Biochemist: The surface in question is a shallow, largely greasy patch where several loops, a strand and some helix ends of the target come together, with a few polar groups around it. The target is a response regulatory domain-containing protein from Ponticaulis, and the binder is a nanobody. Both chains are numbered sequentially from their first residue.
Target sequence: MTGPFSGHALLVEDNTIIALDVADMLESMGAAQVHVANNCDEAMDILNNHPIAYAVVDVMLDGQTCEPVALSLSQQAIPFIYASGMNELQASLPEAPNVTKPYSPDALLSALENSIRRGWDLKPA
Starting nanobody: QVQLVETGGGLVQPGGSLRLSCTASGFTDNIVTMTWYRQAPGKQRELVAVINLYFDLTNYTDSVRGRFTISRDNTKNMVYLQMNSLKPEDTAVYYCNVNNGSSWGQGTQVTVSS

The two are predicted to dock like this:
């Protein structure tokens, strides 16, 4: 029996080496498949075409904020966390747990567990 | 390919209740979320309620919070929308959807009128 983080994971990360390392962490936690997106458009495409159960979202990708992905995840009740540097989160982003880079597998799992335990509300359109 | 069937709509007076059902059939192994949308004449389809089947998380648009309840039947790939305290502005065709996908059923009409 795998833990609660089975299924398909979305990982939004533009550094390929970091993405492989985090994908390995998610696979060790029980992910059936990890879909890596290197930019926000690719992340949205993955969300629209695959049965994503949870996500890890780097807030800043090559100078861009991935707000549309975070909003879509929130609206669909897909639990997710932000992966960020210390002061990168913007007030306009949907609330979600954050893990600060660099992070351990234990920190990643703890943040994901928090993403399930939080109350969920749709934002007004 | 997933087929979606919505049932349970009807005509009801303000303050009344209806329970909608959504049945998913076909290739249902990868269903993660099931969502109710609605579309009133001349308006865009809007999200009403969502249930995440992996984690049993639910969410609602503000205009229905406290009045509508989304729930599921684990054994039948069925999702329900219990609609209480119905208002004329809830009048719409209600659709269910899986994984925010492109497949839609025929929908079920809900009309709230005195």
């Amino acid at each position: 029996m795998t833990g609660p983080f089975s299924g398909h994971a979305l990982l939004v990360e533009d550094n390929t080496i970091i993405a492989l390392d985090v994908a390995d962490m998610l696979e060790s936690m029980g992910a059936a498949q990890v879909h890596v997106a290197n930019n926000c458009d690719e992340a949205m495409d993955i969300l629209n075409n695959h049965p994503i159960a949870y996500a890890v979202v780097d807030v800043m990708l090559d100078g861009q904020t991935c707000e549309p992905v975070a909003l879509s995840l929130s609206q669909q009740a897909i639990p997710f966390i932000y992966a960020s540097g210390m002061n990168e989160l913007q007030a306009s982003l949907p609330e979600a747990p954050n893990v600060t880079k660099p992070y351990s597998p234990d920190a990643l799992l703890s943040a994901l567990e928090n993403s399930i335990r939080r109350g969920w509300d749709l934002k007004p359109a | 390919q997933v087929q979606l069937v919505e049932t349970g709509g009807g005509l009801v007076q303000p303050g009344g209740s209806l329970r909608l059902s959504c049945t998913a059939s076909g290739f249902t192994d990868n269903i993660v979320t099931m969502t109710w949308y609605r579309q009133a004449p001349g308006k865009q389809r809007e999200l009403v309620a969502v249930i995440n089947l992996y984690f049993d998380l639910t969410n609602y648009t503000d205009s229905v919070r406290g009045r509508f309840t989304i729930s599921r039947d684990n054994t039948k790939n069925m999702v329900y929308l219990q609609m209480n305290s119905l208002k004329p502005e809830d009048t719409a065709v209600y659709y269910c959807n899986v994984n925010n996908g492109s497949s839609w059923g025929q929908g079920t009409q809900v009309t709230v009128s005195s």
What holds the two together at the outset?

Structural biologist: In the starting model, the second binding loop, CDR2, does most of the work. The nanobody's Phe55 sits among the target's Pro4, Phe5, Pro79 and Ile116, while its neighbour Leu57 covers Pro79 and Trp120. The side chain of nanobody Asn52 hydrogen-bonds to the backbone of target Ala77, and nanobody Arg65 forms a salt bridge with target Asp121. CDR1 leans on target Pro51 and Ile52, and CDR3 reaches Pro51 and Gln76. All of this is computed: the structures are models, and whether each change helps or hurts binding is a prediction that no experiment has checked.

Biochemist: Take V32I/N52V first. One change enlarges a CDR1 side chain facing target Pro51 and Ile52; the other replaces the CDR2 asparagine at target Ala77.

Structural biologist: The modelled interaction gets much weaker, so the start remains the running best. No reliable placement emerges for either new side chain. Valine cannot make the hydrogen bond that Asn52's side chain gives the backbone of Ala77, which probably contributes, but the pair doesn't separate that loss from the effect of Ile32.

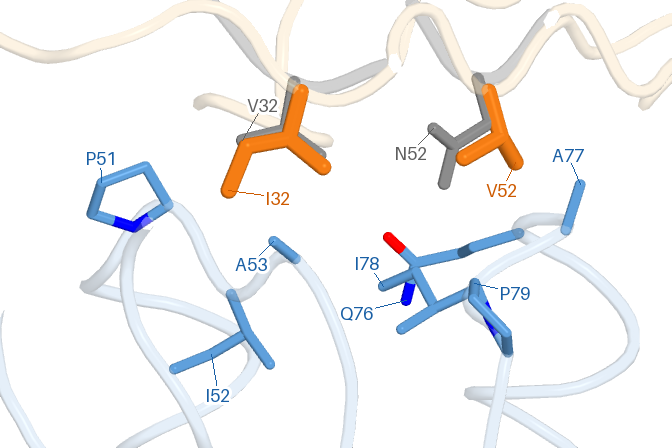
V32I/N52V laid onto the earlier design's pose, with the old side chains in gray, the new ones in orange and target residues including Pro51, Ile52 and Ala77 in blue. The close-ups each come from a single predicted structure, whose polar contacts are dashed; the description keeps to bonds found in a majority of the models.

Biochemist: What about Y54P? Tyr54 is in CDR2, against target Gly7 and Ala53.

Structural biologist: This one is predicted to be harmless, neither gaining nor losing noticeably, and the running best is kept. Proline leaves only a slight touch on Ala53 and nothing on Gly7. Since so much contact goes at so little predicted cost, the tyrosine's contacts may be contributing little here.

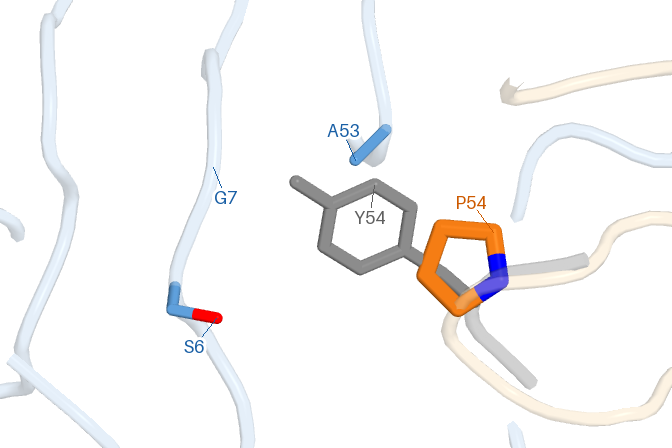
Close-up of Y54P with the target's Ser6, Gly7 and Ala53.

Biochemist: Next, V50F. Val50 lies at the start of CDR2, against target Gln76 and Ala77.

Structural biologist: Predicted affinity falls sharply, and the change is not carried forward. The model no longer finds a dependable binding arrangement. Phenylalanine is far bulkier than valine, so a likely reason is that this spot has no room for it. It is the only change here, so the predicted loss belongs to it.

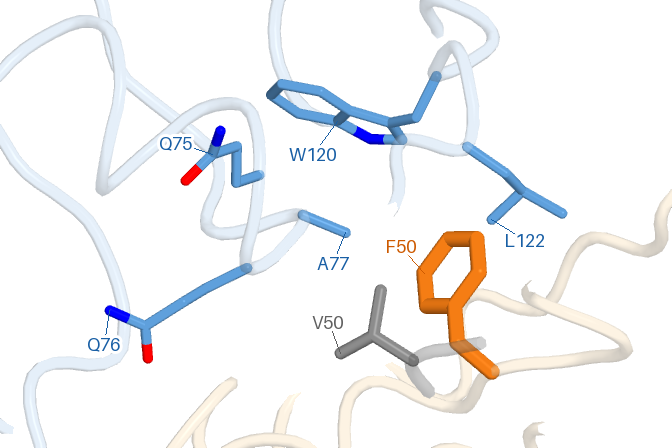
Close-up of V50F with target residues including Gln76, Ala77 and Trp120.

Biochemist: Then N52S, which puts a smaller polar side chain at the Ala77 position.

Structural biologist: It is a much poorer predicted binder, and the starting design stays in place. Serine can still hydrogen-bond, but it is shorter than asparagine and may not reach the Ala77 backbone. The variant has no trustworthy pose to confirm that. Still, with nothing else altered, the result points to Asn52 itself.

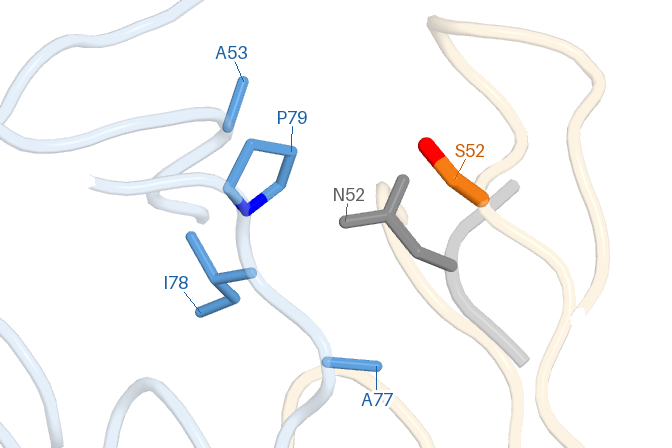
Close-up of N52S with the target's Ala53, Ala77, Ile78 and Pro79.

Biochemist: Consider N52G/N100E. Glycine removes the side chain at 52, and Asn100 in CDR3, which rests on target Gln76, becomes a glutamate.

Structural biologist: The pair is predicted to be strongly harmful, so the running best is unchanged. Glycine has no side chain with which to bond to Ala77, a plausible part of the damage. The glutamate may add to it, but the two changes come together and the model gives no clear pose for either.

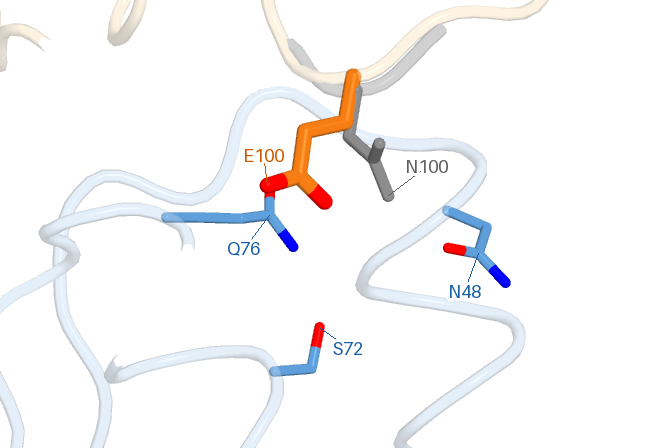
The N100E change laid onto the earlier design's pose, with the target's Asn48, Ser72 and Gln76.

Biochemist: Back to position 54 with Y54F, which keeps the aromatic ring and removes the hydroxyl.

Structural biologist: The modelled interaction gets stronger, and this variant becomes the running best. Phe54 touches the same two target residues as the tyrosine did, Gly7 and Ala53. The contacts therefore don't account for the gain. One possibility is that a purely apolar ring is better suited to these small neighbours than one carrying a polar hydroxyl.

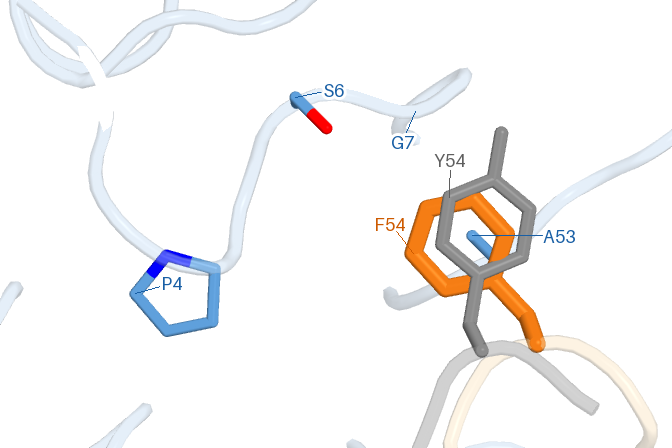
Close-up of Y54F with the target's Pro4, Ser6, Gly7 and Ala53.

Biochemist: With Phe54 in place, try T33I/F55L. Thr33 is in CDR1, against target Ile78. Phe55 is the CDR2 ring set among target Pro4, Phe5, Ala53, Tyr54, Pro79 and Ile116.

Structural biologist: A far poorer predicted binder results, and both changes are dropped. Leucine is greasy but lacks an aromatic ring, so it may fill this pocket less well. That is only a suspicion, because Ile33 arrives at the same time and the model is unsure where either residue goes.

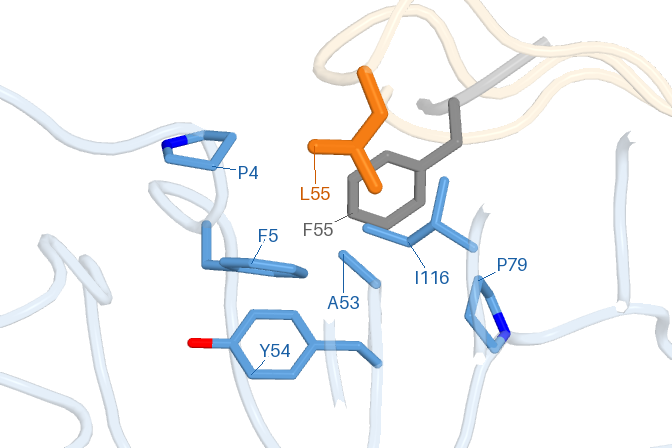
Close-up of F55L with target residues including Pro4, Phe5, Pro79 and Ile116.

Biochemist: Now N30D/T58I. Asn30 in CDR1 sits on target Pro51, while Thr58 in CDR2 only grazes target Trp120.

Structural biologist: Predicted affinity rises, and the pair joins Phe54 in the running best. The direct contacts hardly change: Asp30 still rests on Pro51, and Ile58 still only brushes Trp120. They don't explain the improvement, and nothing here shows which of the two changes brings it.

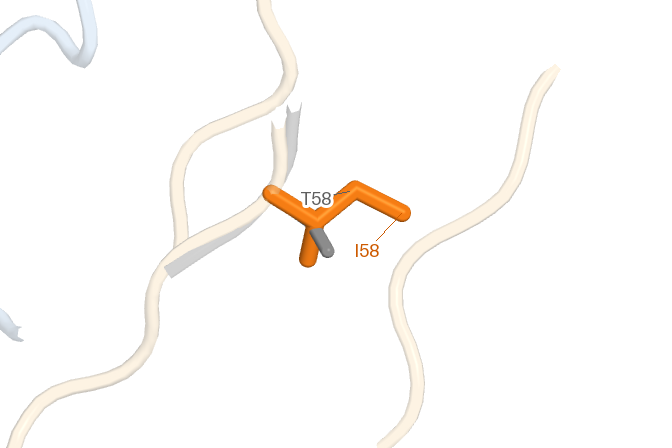
Close-up of T58I, where no target residue is near enough to be drawn.

Biochemist: On that background comes T35S/N100M. Residue 35 has no steady contact with the target. Asn100 hydrogen-bonds to target Asn48 and rests on Gln76.

Structural biologist: This is a better predicted binder and the new running best. Met100 gives up the bond to Asn48 but keeps its place on Gln76. Elsewhere, nanobody Tyr37 gains a hydrogen bond to Gln76, while Val50 loses its touch on Ala77. Methionine's longer, apolar side chain may suit the Gln76 surface, though the share owed to Ser35 is unknown.

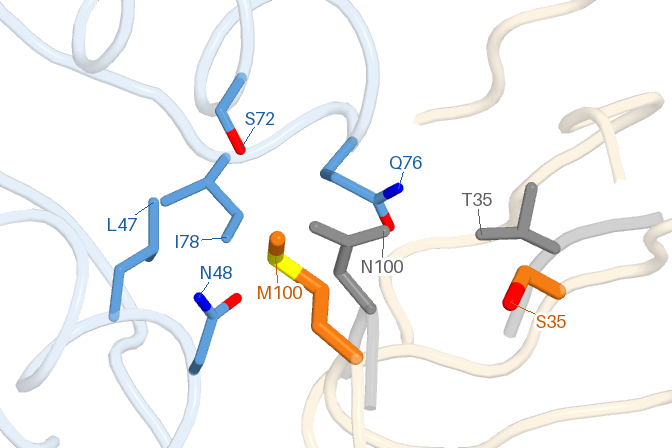
Close-up of T35S/N100M with target residues including Asn48, Gln76 and Ile78.

Biochemist: Next, F55L/I58S. In the current model, the backbone of residue 58 hydrogen-bonds to the backbone of target Asp121.

Structural biologist: The pair is predicted to be badly harmful, and the running best holds. Leucine again gives up the aromatic ring at 55, and serine replaces a greasy residue with a small polar one at 58. Either could matter, but the model offers no firm pose from which to divide the blame.

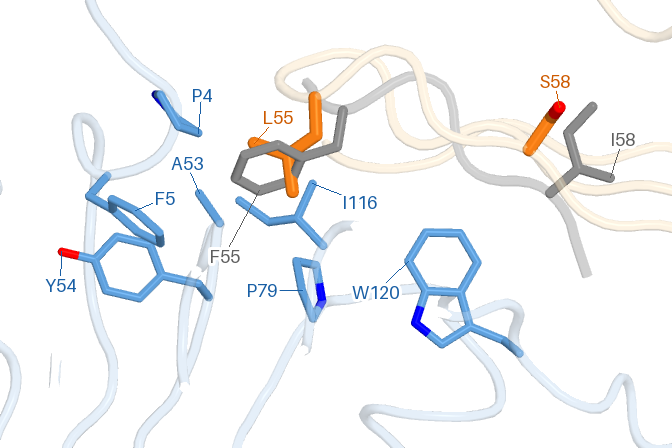
Close-up of F55L/I58S with target residues including Phe5, Pro79, Ile116 and Trp120.

Biochemist: What does F54S/I58T do? It shrinks the ring at 54 and restores the original threonine at 58.

Structural biologist: The modelled interaction becomes much weaker, so neither change is kept. Ser54 has no lasting contact with the target, where Phe54 covered Gly7 and Ala53. Thr58 merely grazes Trp120, and the backbone bond to Asp121 is gone. Tyr37 also loses its bond to Gln76, and Phe55 lets go of Ala53 and Tyr54 on the target. Serine is probably too small and polar to replace the ring, but the two changes remain tangled.

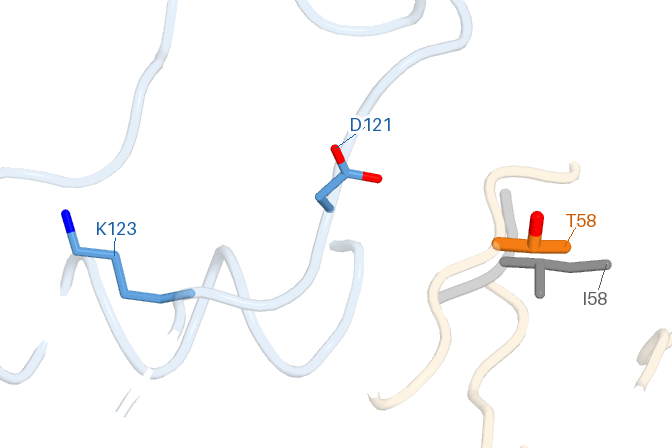
Close-up of I58T with the target's Asp121 and Lys123.

Biochemist: I58K stands alone, and places a positive charge close to target Asp121.

Structural biologist: Even so, predicted affinity drops heavily, and Ile58 stays. Lys58 only skims Ala77. The backbone bond to Asp121 disappears, as does Tyr37's bond to Gln76. A long charged side chain seems a poor substitute for a greasy one here, and any attraction to Asp121 evidently doesn't make up for it in the prediction.

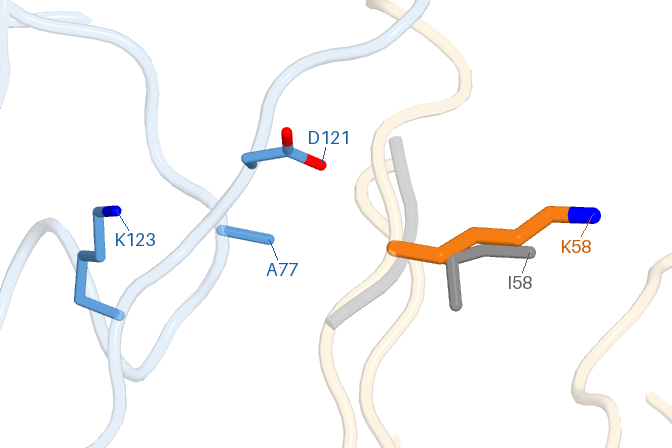
Close-up of I58K with the target's Ala77, Asp121 and Lys123.

Biochemist: Then V32I/M100E. Val32 now touches target Pro51, Ile52 and Ala53, and Met100 lies on Gln76.

Structural biologist: It is a far weaker predicted binder, and the running best stands. Ile32 keeps Pro51 and Ile52 but loses Ala53. Glu100 still meets Gln76, yet Tyr37's hydrogen bond to that same residue vanishes. Putting a charge where an apolar side chain sat may be costly, although Ile32 could share the responsibility.

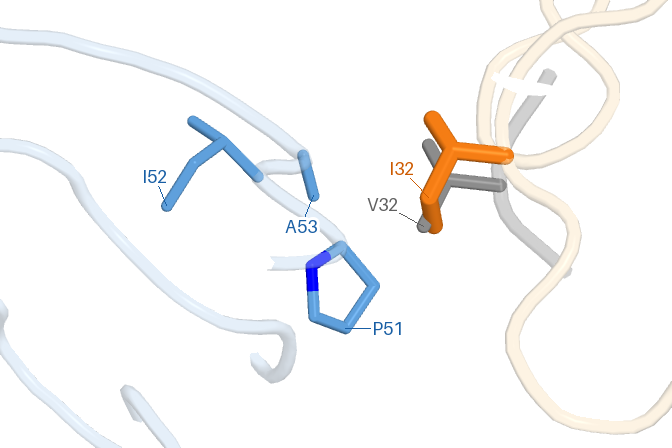
Close-up of V32I with the target's Pro51, Ile52 and Ala53.

Biochemist: Consider N52L/N99F, with a greasy residue at the Ala77 position and an aromatic one in CDR3, where Asn99 rests on target Pro51.

Structural biologist: The model predicts a large loss, and both asparagines remain. Leucine cannot replace the side-chain hydrogen bond to the Ala77 backbone, which probably hurts. Whether Phe99 helps or harms is hidden, as the variant yields no convincing pose.

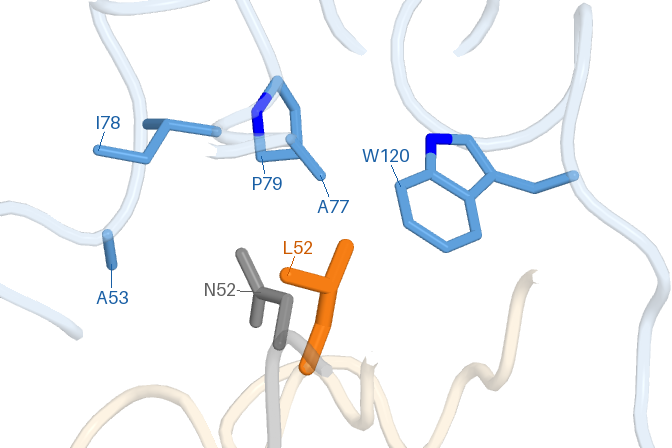
Close-up of N52L with target residues including Ala77, Ile78 and Pro79.

Biochemist: How does F55S/I58L fare, with a small polar residue at the pocket and one greasy residue swapped for another at 58?

Structural biologist: Very poorly in the prediction, and it is set aside. Of Phe55's six target neighbours, Ser55 keeps only Ile116, as might be expected of so small a side chain. Leu58 grazes Ala77 and Trp120 without the backbone bond to Asp121. Leu57 picks up Ala77, but Tyr37 loses its bond to Gln76, Leu47 its contact with Gln75, and Asn52 its packing against Ala77. The two changes can't be scored separately.

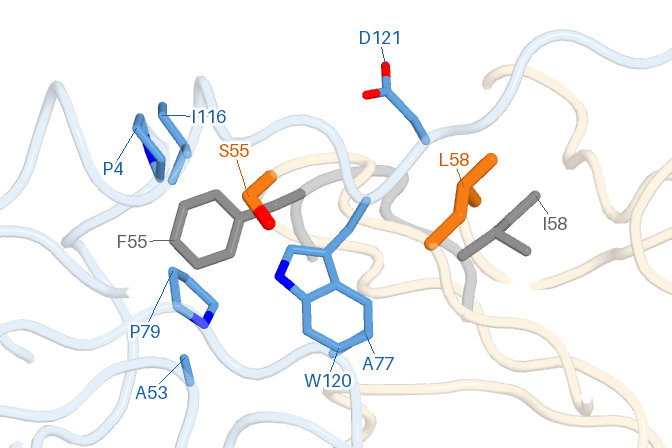
Close-up of F55S/I58L with target residues including Pro4, Ile116, Trp120 and Asp121.

Biochemist: N52L/L57P brings leucine back to 52 and puts proline at 57, where Leu57 covers target Pro79, Ile116 and Trp120.

Structural biologist: This too is predicted to be severely harmful, leaving the running best as it was. The lost hydrogen-bonding group at 52 is again a likely factor. Proline is also smaller than leucine and may cover less of the greasy surface, but there is no dependable pose to test either idea.

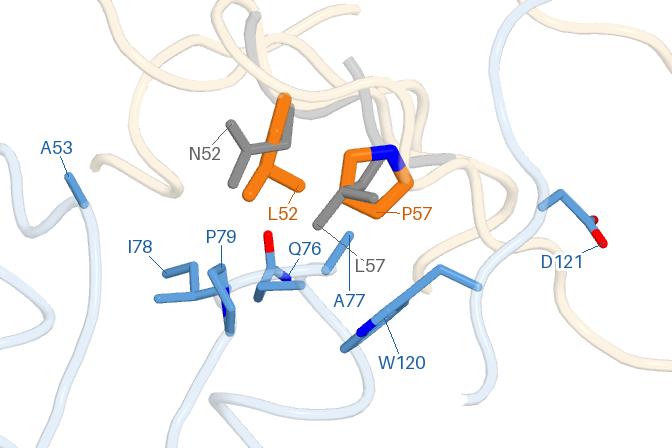
N52L/L57P laid onto the earlier design's pose, with target residues including Ala77, Pro79 and Trp120.

Biochemist: Next is D30E/F55V: a longer acid at 30, and a small greasy residue at 55.

Structural biologist: Predicted affinity falls a long way, and neither change is retained. Val55 touches only Ile116, having lost the other five target residues that Phe55 meets. Glu30 barely reaches Pro51, though neighbouring Asp29 now leans on it. Valine is probably too small for the pocket, but Glu30 may contribute.

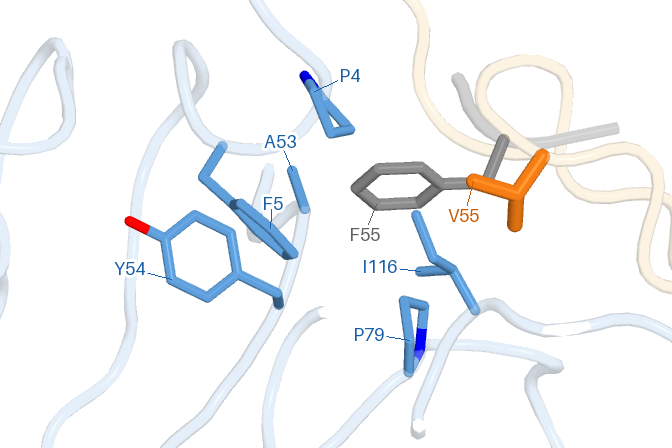
Close-up of F55V from D30E/F55V, with target residues including Pro4, Phe5, Pro79 and Ile116.

Biochemist: And F55V/N99I, which pairs the same valine with a greasy residue at CDR3's Pro51 contact?

Structural biologist: It is again a much poorer predicted binder, and the running best survives. Valine's small size fits this result too, but Ile99 is untested by itself, and the model can't place either side chain with confidence.

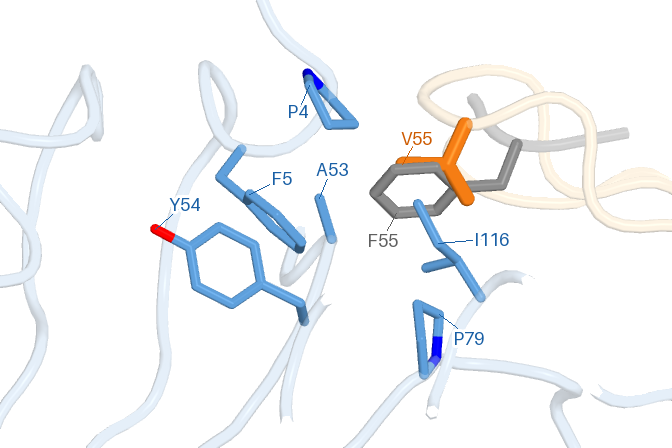
Close-up of F55V from F55V/N99I, with target residues including Ala53, Tyr54, Pro79 and Ile116.

Biochemist: So which design comes out on top?

Structural biologist: The one carrying N30D, T35S, Y54F, T58I and N100M. It is predicted to bind far better than the start, and its modelled interface earns moderate confidence.
Final nanobody: QVQLVETGGGLVQPGGSLRLSCTASGFTDDIVTMSWYRQAPGKQRELVAVINLFFDLINYTDSVRGRFTISRDNTKNMVYLQMNSLKPEDTAVYYCNVNMGSSWGQGTQVTVSS

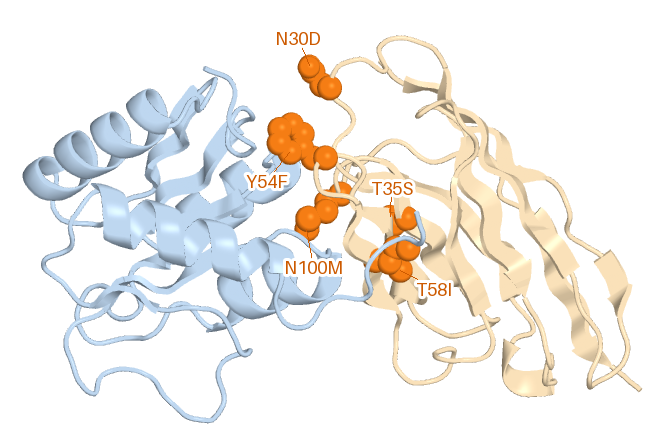
The whole final complex, with the target in pale blue, the nanobody in pale orange and the side chains that differ from the start as orange spheres.

Biochemist: What, then, does this target want from a binder?

Structural biologist: The predictions favor a greasy CDR2 with one well-placed polar anchor. That anchor is Asn52, whose side chain bonds to the Ala77 backbone. Serine alone is predicted to be very damaging there, and valine, glycine and leucine fare no better in combinations. Position 50 favors a compact residue such as valine over phenylalanine.

At 55, the large aromatic ring looks important among Pro4, Phe5, Pro79 and Ile116. Every variant with leucine, valine or serine there falls far behind, though always with a second change. At 54, phenylalanine is favored over tyrosine, proline is tolerated in place of tyrosine, and serine appears only in a losing pair. Leu57 covers Pro79, Ile116 and Trp120, so keeping it greasy is sensible, if not separately tested.

Biochemist: And around that core?

Structural biologist: Keep isoleucine at 58, where lysine alone is predicted to be very harmful and the backbone bond to Asp121 is worth preserving. Met100 on Gln76 looks favorable, and glutamate there appears only in losing pairs. Asp30, Ser35 and Ile58 arrive in winning pairs, so their separate value is uncertain. Val32 and Asn99 are best left alone for now, since their replacements are never tested singly. The salt bridge from Arg65 to Asp121 is also worth keeping, though no variant probes it. Above all, the predictions advise against trading away the Asn52 anchor, shrinking the ring at 55, or placing a charge at 58.